Designing a minibinder against a PASTA domain-containing protein

The target was a PASTA domain-containing protein from Actinobacteria bacterium BACL2 MAG-120920-bin34.

Target sequence: MTLTISDGPGDAIVPTGLLGKPLEEVRAALTAAGLRVSRTIAVDSEQEPGIVLKITPEPGSTVEAGTGVVLEIASGNISVPSLVGLNEIEARTILTQAGFLVKIVEAYDANQVIGSVLAQAPNAGEVKLIGSSVTITINKTQD

Starting binder sequence: SKKEEEEREDLIQQVLDVMIVQLKKKVERAKKVGMGLSYEKVLEYFRSRFGDKMDEEDIEEAFRRFKENKEVQEMRKEIKERYGK

Modelled complex:
Amino acid sequence: MTLTISDGPGDAIVPTGLLGKPLEEVRAALTAAGLRVSRTIAVDSEQEPGIVLKITPEPGSTVEAGTGVVLEIASGNISVPSLVGLNEIEARTILTQAGFLVKIVEAYDANQVIGSVLAQAPNAGEVKLIGSSVTITINKTQD
Amino acid sequence: SKKEEEEREDLIQQVLDVMIVQLKKKVERAKKVGMGLSYEKVLEYFRSRFGDKMDEEDIEEAFRRFKENKEVQEMRKEIKERYGK
């Protein structure tokens, strides 16, 4: 009874301490525990892509050996902010804080404030990876 | 050309600034869970995120500036004092 209680094909424990670790480290730990990764789900998150955010069944659970574990992992995707109408400094600051690089192109529109963002690409609300570039068109005089 | 050099320098500075912001966010998470920060993993992150936008020489320069940045050094010291050696 006592000597064989943990060695049967029936039981494994989902390891603790795996949240926030890279997928490959988590996969290795699950395999060592007699489990397998059955599915990964990418979820939008500011965390580094591939960081494990959630494990199902929950860590500490006792399950049948060979049970497939579902992992939610960080996609690294973030939503592009709304920049049209802001000045360049505001736009750069917002983009840096969100995790985007900025490219500047210049145009002229007499009907808009000089120094303001006339257009952006990608559009506000589009989902892109951290480190992606956002191009903003800045209204500059052309003398 | 001077314009190309200015654009290259701007990109290096932008990458540096984004990475400092990402470090600040990671420090806040590390304070909650007691995790350390590795320069080796930071360099891997530089390469994975920005390798398609700048060549390796420029990545290494941005990373060098990151390591020498006083704010970065202060954040890393704070984590070491609270959570590890």

Every structure here was computed, and every verdict on binding is a prediction drawn from a modelled interface, with nothing measured.

We began with methionine in place of the binder's Gln14 and tyrosine in place of its Phe50. Computed for this pair: far weaker binding. Gln14 had hydrogen-bonded to the backbone of target Val102, while Phe50 had rested against target Leu101 and Gly131. The variant could not be reliably placed on the target, and either mutation might have been responsible.

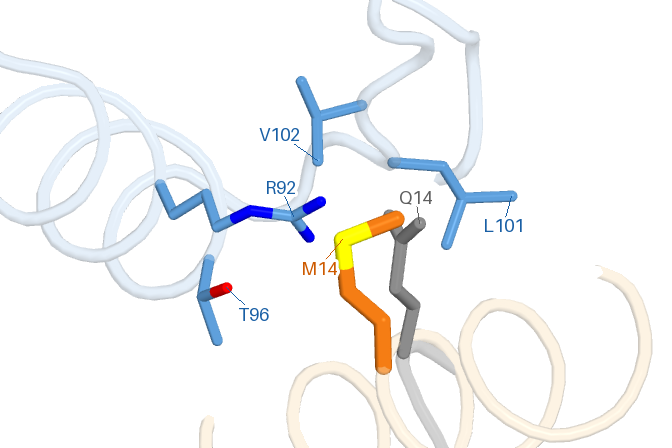
Methionine in place of Gln14, laid onto the earlier pose near target Leu101 and Val102, with the old side chain gray, the new one orange and target residues blue. Here and below, any dashes link polar atoms that lie close in one sampled model; the text follows the consensus of the predictions, so the two can differ.

With lysine in place of Glu60, interaction with the target was predicted to be essentially unaffected. Neither residue made lasting contact from the binder's third helix, which probably explains why reversing the charge mattered so little.

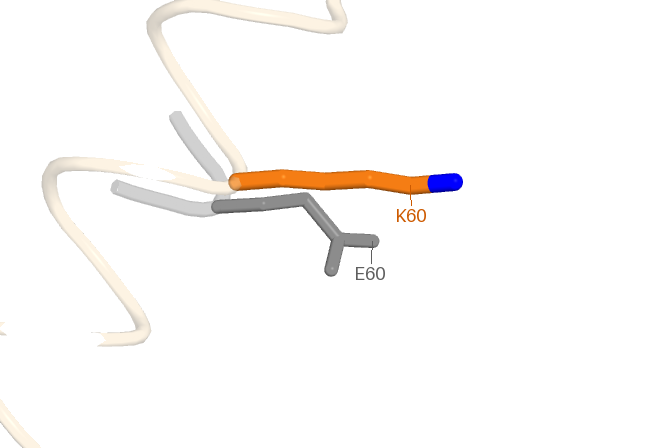
Lysine in place of Glu60, with no target residue close enough to draw.

So here's the deal with phenylalanine in place of Lys26 and lysine in place of Arg29: predicted binding stayed about the same. On the first helix, Lys26 had grazed target Glu48 and Arg29 had leaned on target Gln47. Neither replacement kept a steady contact, suggesting that those contacts contributed little.

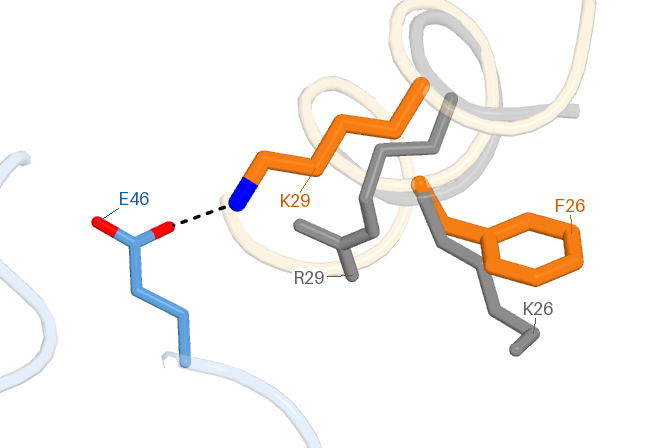
Phenylalanine in place of Lys26 and lysine in place of Arg29 near target Glu46, with the old binder laid onto the new pose.

Computed for isoleucine in place of Val18, together with arginine in place of Lys25: tighter binding. Valine had covered target Thr96 and Gly99, and the larger isoleucine also reached Phe100 and Leu101. Arginine kept the hydrogen bond to the backbone of target Gln97 and added a salt bridge to Glu46. Either could have helped, and this variant became the parent sequence.

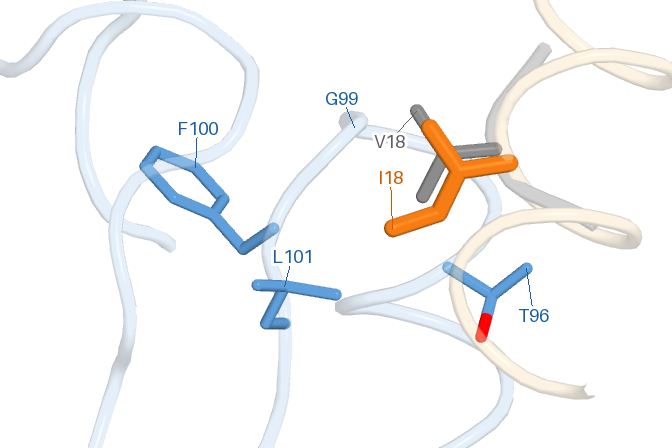
Isoleucine in place of Val18, beside target Thr96, Gly99, Phe100 and Leu101.

Under the variant with alanine in place of Arg29 and glutamine in place of Phe50, interaction was predicted to be disfavoured. Alanine only brushed target Gln47, and glutamine lost the aromatic ring's hold on target Leu101 and Gly131. Since the Gln47 contact had seemed dispensable earlier, I suspect the lost ring, though the mutations were not separated.

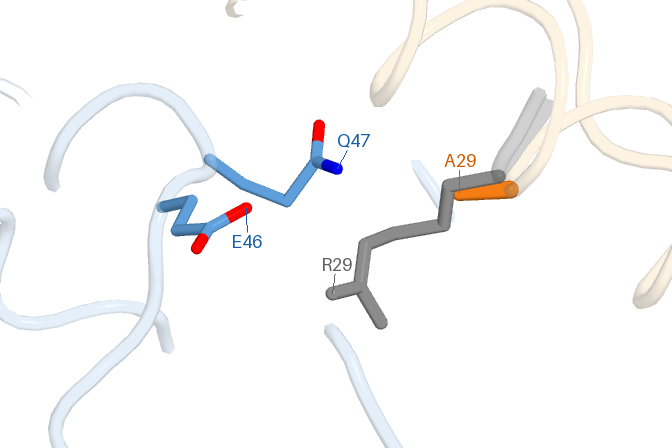
Alanine in place of Arg29, near target Glu46 and Gln47.

Now take arginine in place of Lys41, on the second helix: it was predicted to bind better. Lysine had hardly reached target Glu48, whereas arginine lay against target Pro22, and the binder's Met35 picked up target Leu53. The charge was unchanged, so arginine's longer reach and broad, flat tip may have made the difference. This mutation joined the parent sequence.

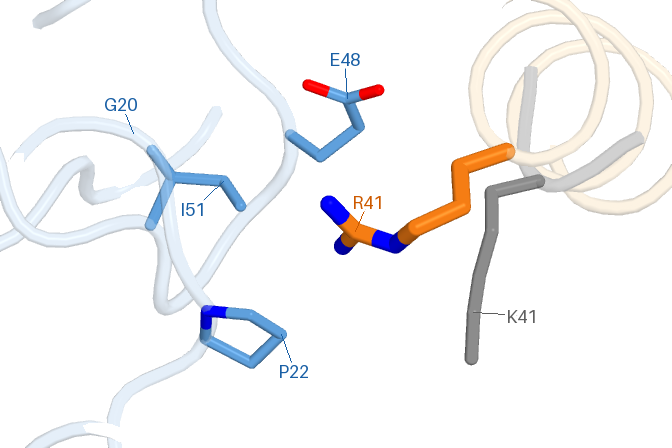
Arginine in place of Lys41, among target Gly20, Pro22, Glu48 and Ile51.

Computed for proline in place of Lys26: much weaker binding. In this parent, the lysine had a hydrogen bond to the backbone of target Glu46 and a salt bridge to Glu48. Both vanished, the binder shifted, and its loop at Met35 and Gly36 lost contacts with the target. Phenylalanine had been tolerated here, so the likelier cause was proline distorting the helix, since it lacks the backbone hydrogen a helix needs.

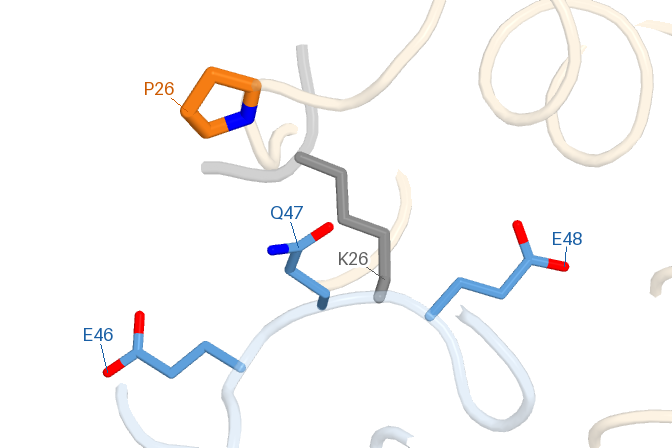
Proline in place of Lys26, near target Glu46, Gln47 and Glu48.

With tryptophan in place of Gln14 and tyrosine in place of Arg49, interaction was predicted to be strongly disfavoured. The parent's Gln14 had bonded to the backbone of target Val102, and its Arg49 had touched target Leu129 and bonded to the backbone of Ile130. No dependable pose emerged. Rigid rings may have been poor substitutes for flexible polar side chains at either site.

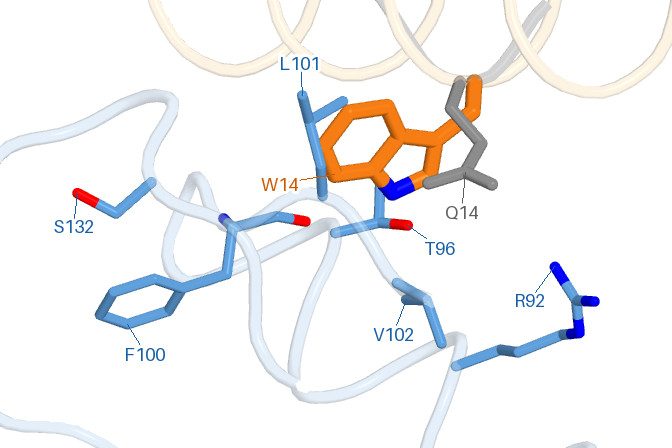
Tryptophan in place of Gln14, laid onto the earlier pose near target Thr96, Leu101 and Val102.

Here's how it went with leucine in place of Ile18 and lysine in place of Arg25: the variant was expected to bind about as well. Leucine covered the same target patch as isoleucine, and lysine preserved the links to target Glu46 and Gln97. New hydrogen bonds appeared nearby without a net benefit, so the parent sequence stayed.

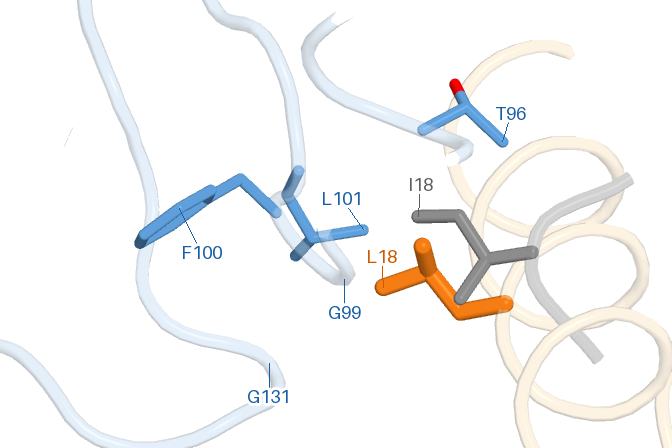
Leucine in place of Ile18, beside target Thr96, Gly99, Phe100 and Leu101.

Computed for glutamate in place of Gln22, with tyrosine in place of Arg49: far weaker binding. Gln22 had touched target Ile130 and donated a hydrogen bond to the backbone of Gln97, which charged glutamate cannot do. Tyrosine lay against target Ile130 but lost arginine's backbone bond, and the binder moved. Losing those donors, or adding negative charge near an acidic target loop, could explain the result.

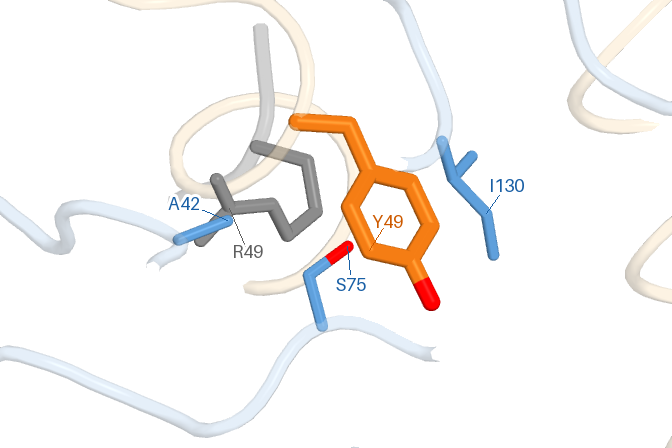
Tyrosine in place of Arg49 near target Ile130, with the old binder laid onto the new pose.

Under the variant with threonine in place of Val15 and lysine in place of Arg25, interaction was predicted to be favoured. Threonine, like valine, only skimmed target Leu101. Lysine kept the backbone bond to target Gln97 but lacked the salt bridge to Glu46. Elsewhere, the binder's Arg41 paired with target Glu25, and its Phe46 met target Ile130. The mutated residues' own contacts did not explain the gain, but both mutations were carried forward.

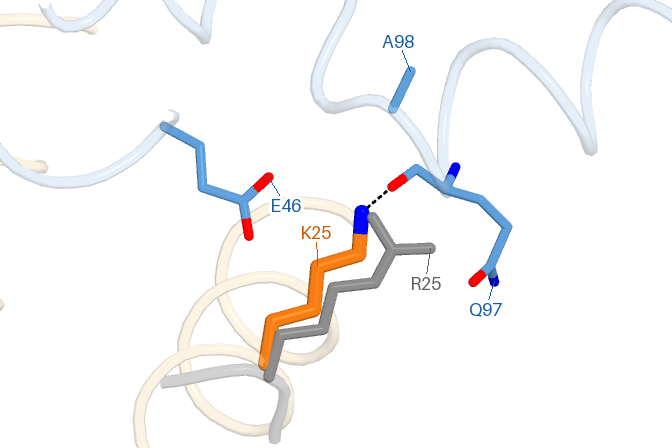
Lysine in place of Arg25, near target Glu46, Gln97 and Ala98.

So here's the deal with tyrosine in place of Arg41 and tryptophan in place of Arg49: the variant was predicted to bind far worse. Tyrosine held neither target Pro22 nor Glu25. Tryptophan still touched target Ile130, but without the backbone bond or the contact with Leu129. Removing positive charges facing an acidic target probably hurt, though I cannot divide the blame.

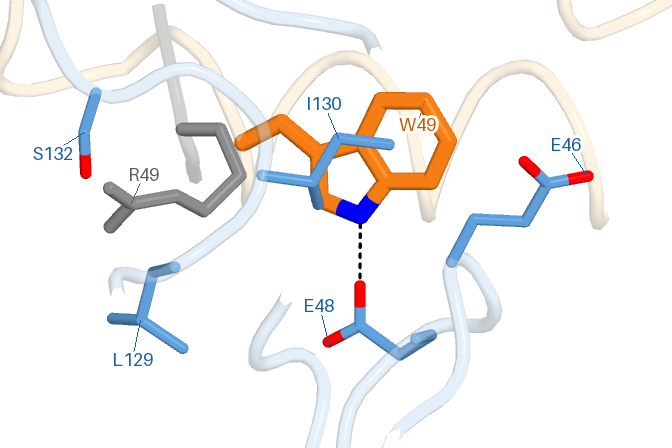
Tryptophan in place of Arg49, near target Leu129, Ile130 and Ser132.

Computed for valine in place of Ile18, with threonine in place of Gly36: roughly unaltered binding. Valine drew back from target Phe100 and Leu101. Threonine, in the binder's loop, kept the backbone-to-backbone bond with target Leu19 and added another hydrogen bond to that residue. From this pair alone, we could not tell whether a loss and a gain had cancelled.

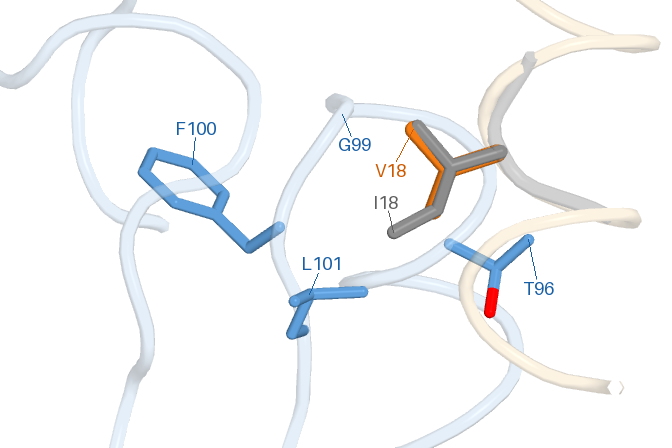
Valine in place of Ile18, from the paired variant, beside target Thr96, Gly99, Phe100 and Leu101.

With valine in place of Ile18 on its own, interaction was predicted to be much the same. Valine again covered only target Thr96 and Gly99. Isoleucine's extra reach therefore seemed unnecessary in this parent, and threonine at binder position 36 had apparently had little loss to offset. The parent sequence kept isoleucine.

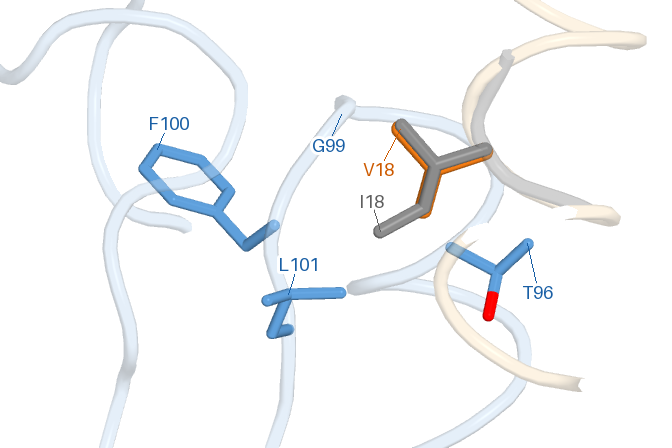
Valine alone in place of Ile18, beside target Thr96, Gly99, Phe100 and Leu101.

Then came methionine in place of Arg41, which was predicted to bind worse. Methionine still lay against target Pro22 but, being uncharged, could not pair with Glu25. Taken with the earlier lysine result, this suggested that the site rewarded arginine's combination of shape and positive charge.

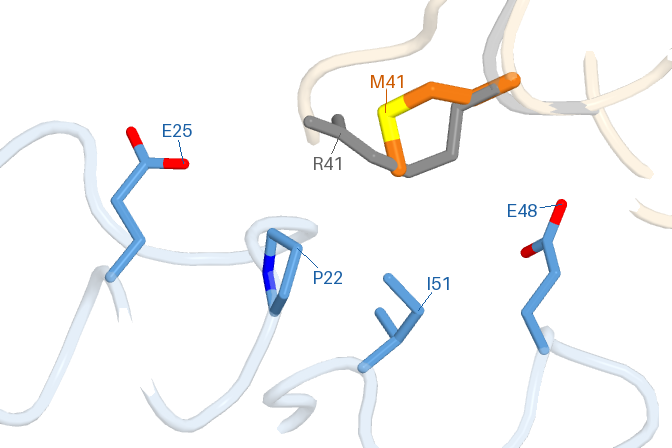
Methionine in place of Arg41, near target Pro22, Glu25 and Glu48.

Computed for valine in place of Ala62: no real change in binding. Neither side chain engaged the target from the third helix. The binder's Arg41 did switch its salt bridge from target Glu25 to Glu48, hinting that either acidic partner would serve.

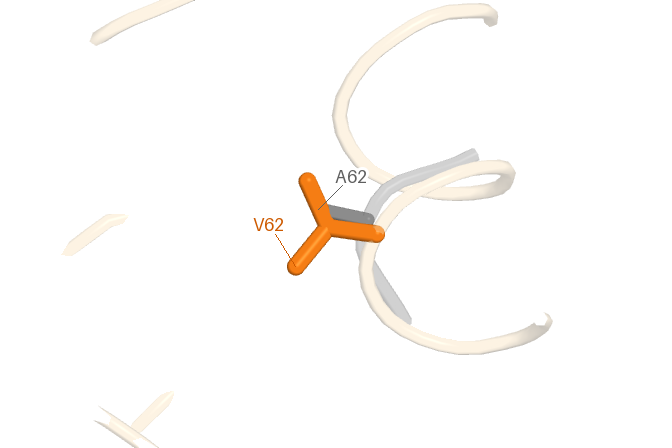
Valine in place of Ala62, with no target residue close enough to draw.

Under the variant with alanine in place of Gln14, interaction was predicted to be heavily disfavoured. Glutamine had rested on target Leu101 and bonded to the backbone of Val102, and without it no credible pose remained. This mutation stood alone, and small, bulky and nonpolar replacements had now all accompanied the same collapse. I infer that glutamine's amide anchored the binder to that target strand.

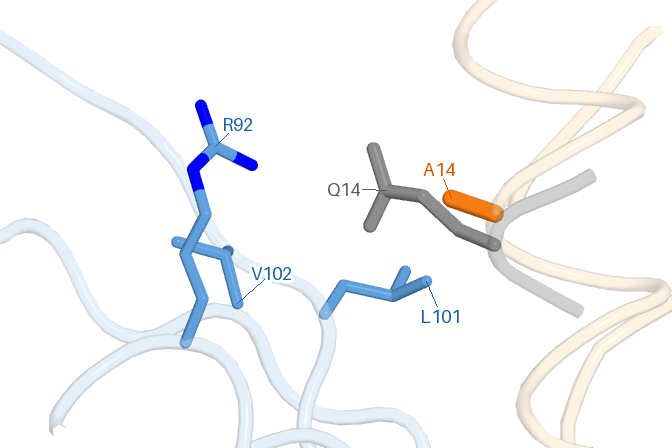
Alanine in place of Gln14, near target Arg92, Leu101 and Val102.

The best design overall carried threonine in place of Val15, isoleucine in place of Val18 and arginine in place of Lys41, with position 25 back at lysine. It was predicted to bind far better than the starting binder, through a confidently modelled interface.

Final binder sequence: SKKEEEEREDLIQQTLDIMIVQLKKKVERAKKVGMGLSYERVLEYFRSRFGDKMDEEDIEEAFRRFKENKEVQEMRKEIKERYGK

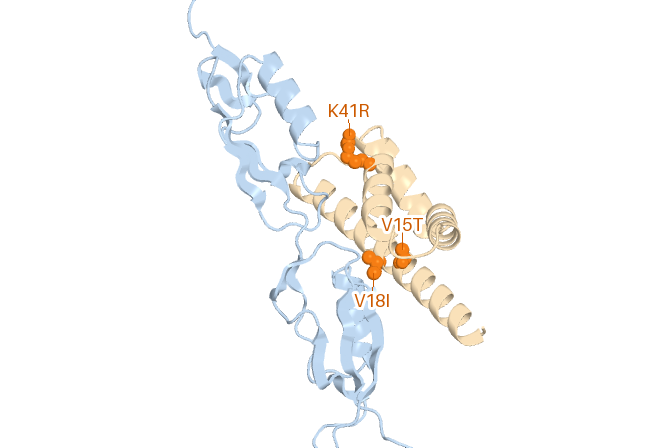
The final complex, with the target pale blue, the binder pale orange and the side chains that differ from the start as orange spheres.

So what does this target want? The predictions most clearly favoured glutamine at binder position 14, bonded to the backbone of target Val102, and arginine at position 41, against target Pro22 and within reach of a glutamate. Position 18 accepted valine, leucine or isoleucine over target Thr96 and Gly99. At position 25, either lysine or arginine supplied the bond to the backbone of target Gln97.

The predictions also favoured keeping the binder's Gln22 and Arg49 by target Ile130, and its Phe50 on target Leu101, although these were only ever changed in pairs. The binder's Met35 and Gly36 added a loop contact around target Leu19, while the third-helix mutations made little difference. The changes to avoid, on this computed evidence, were replacing Gln14, putting proline into the first helix, and trading the interface arginines at 41 and 49 for uncharged or aromatic side chains.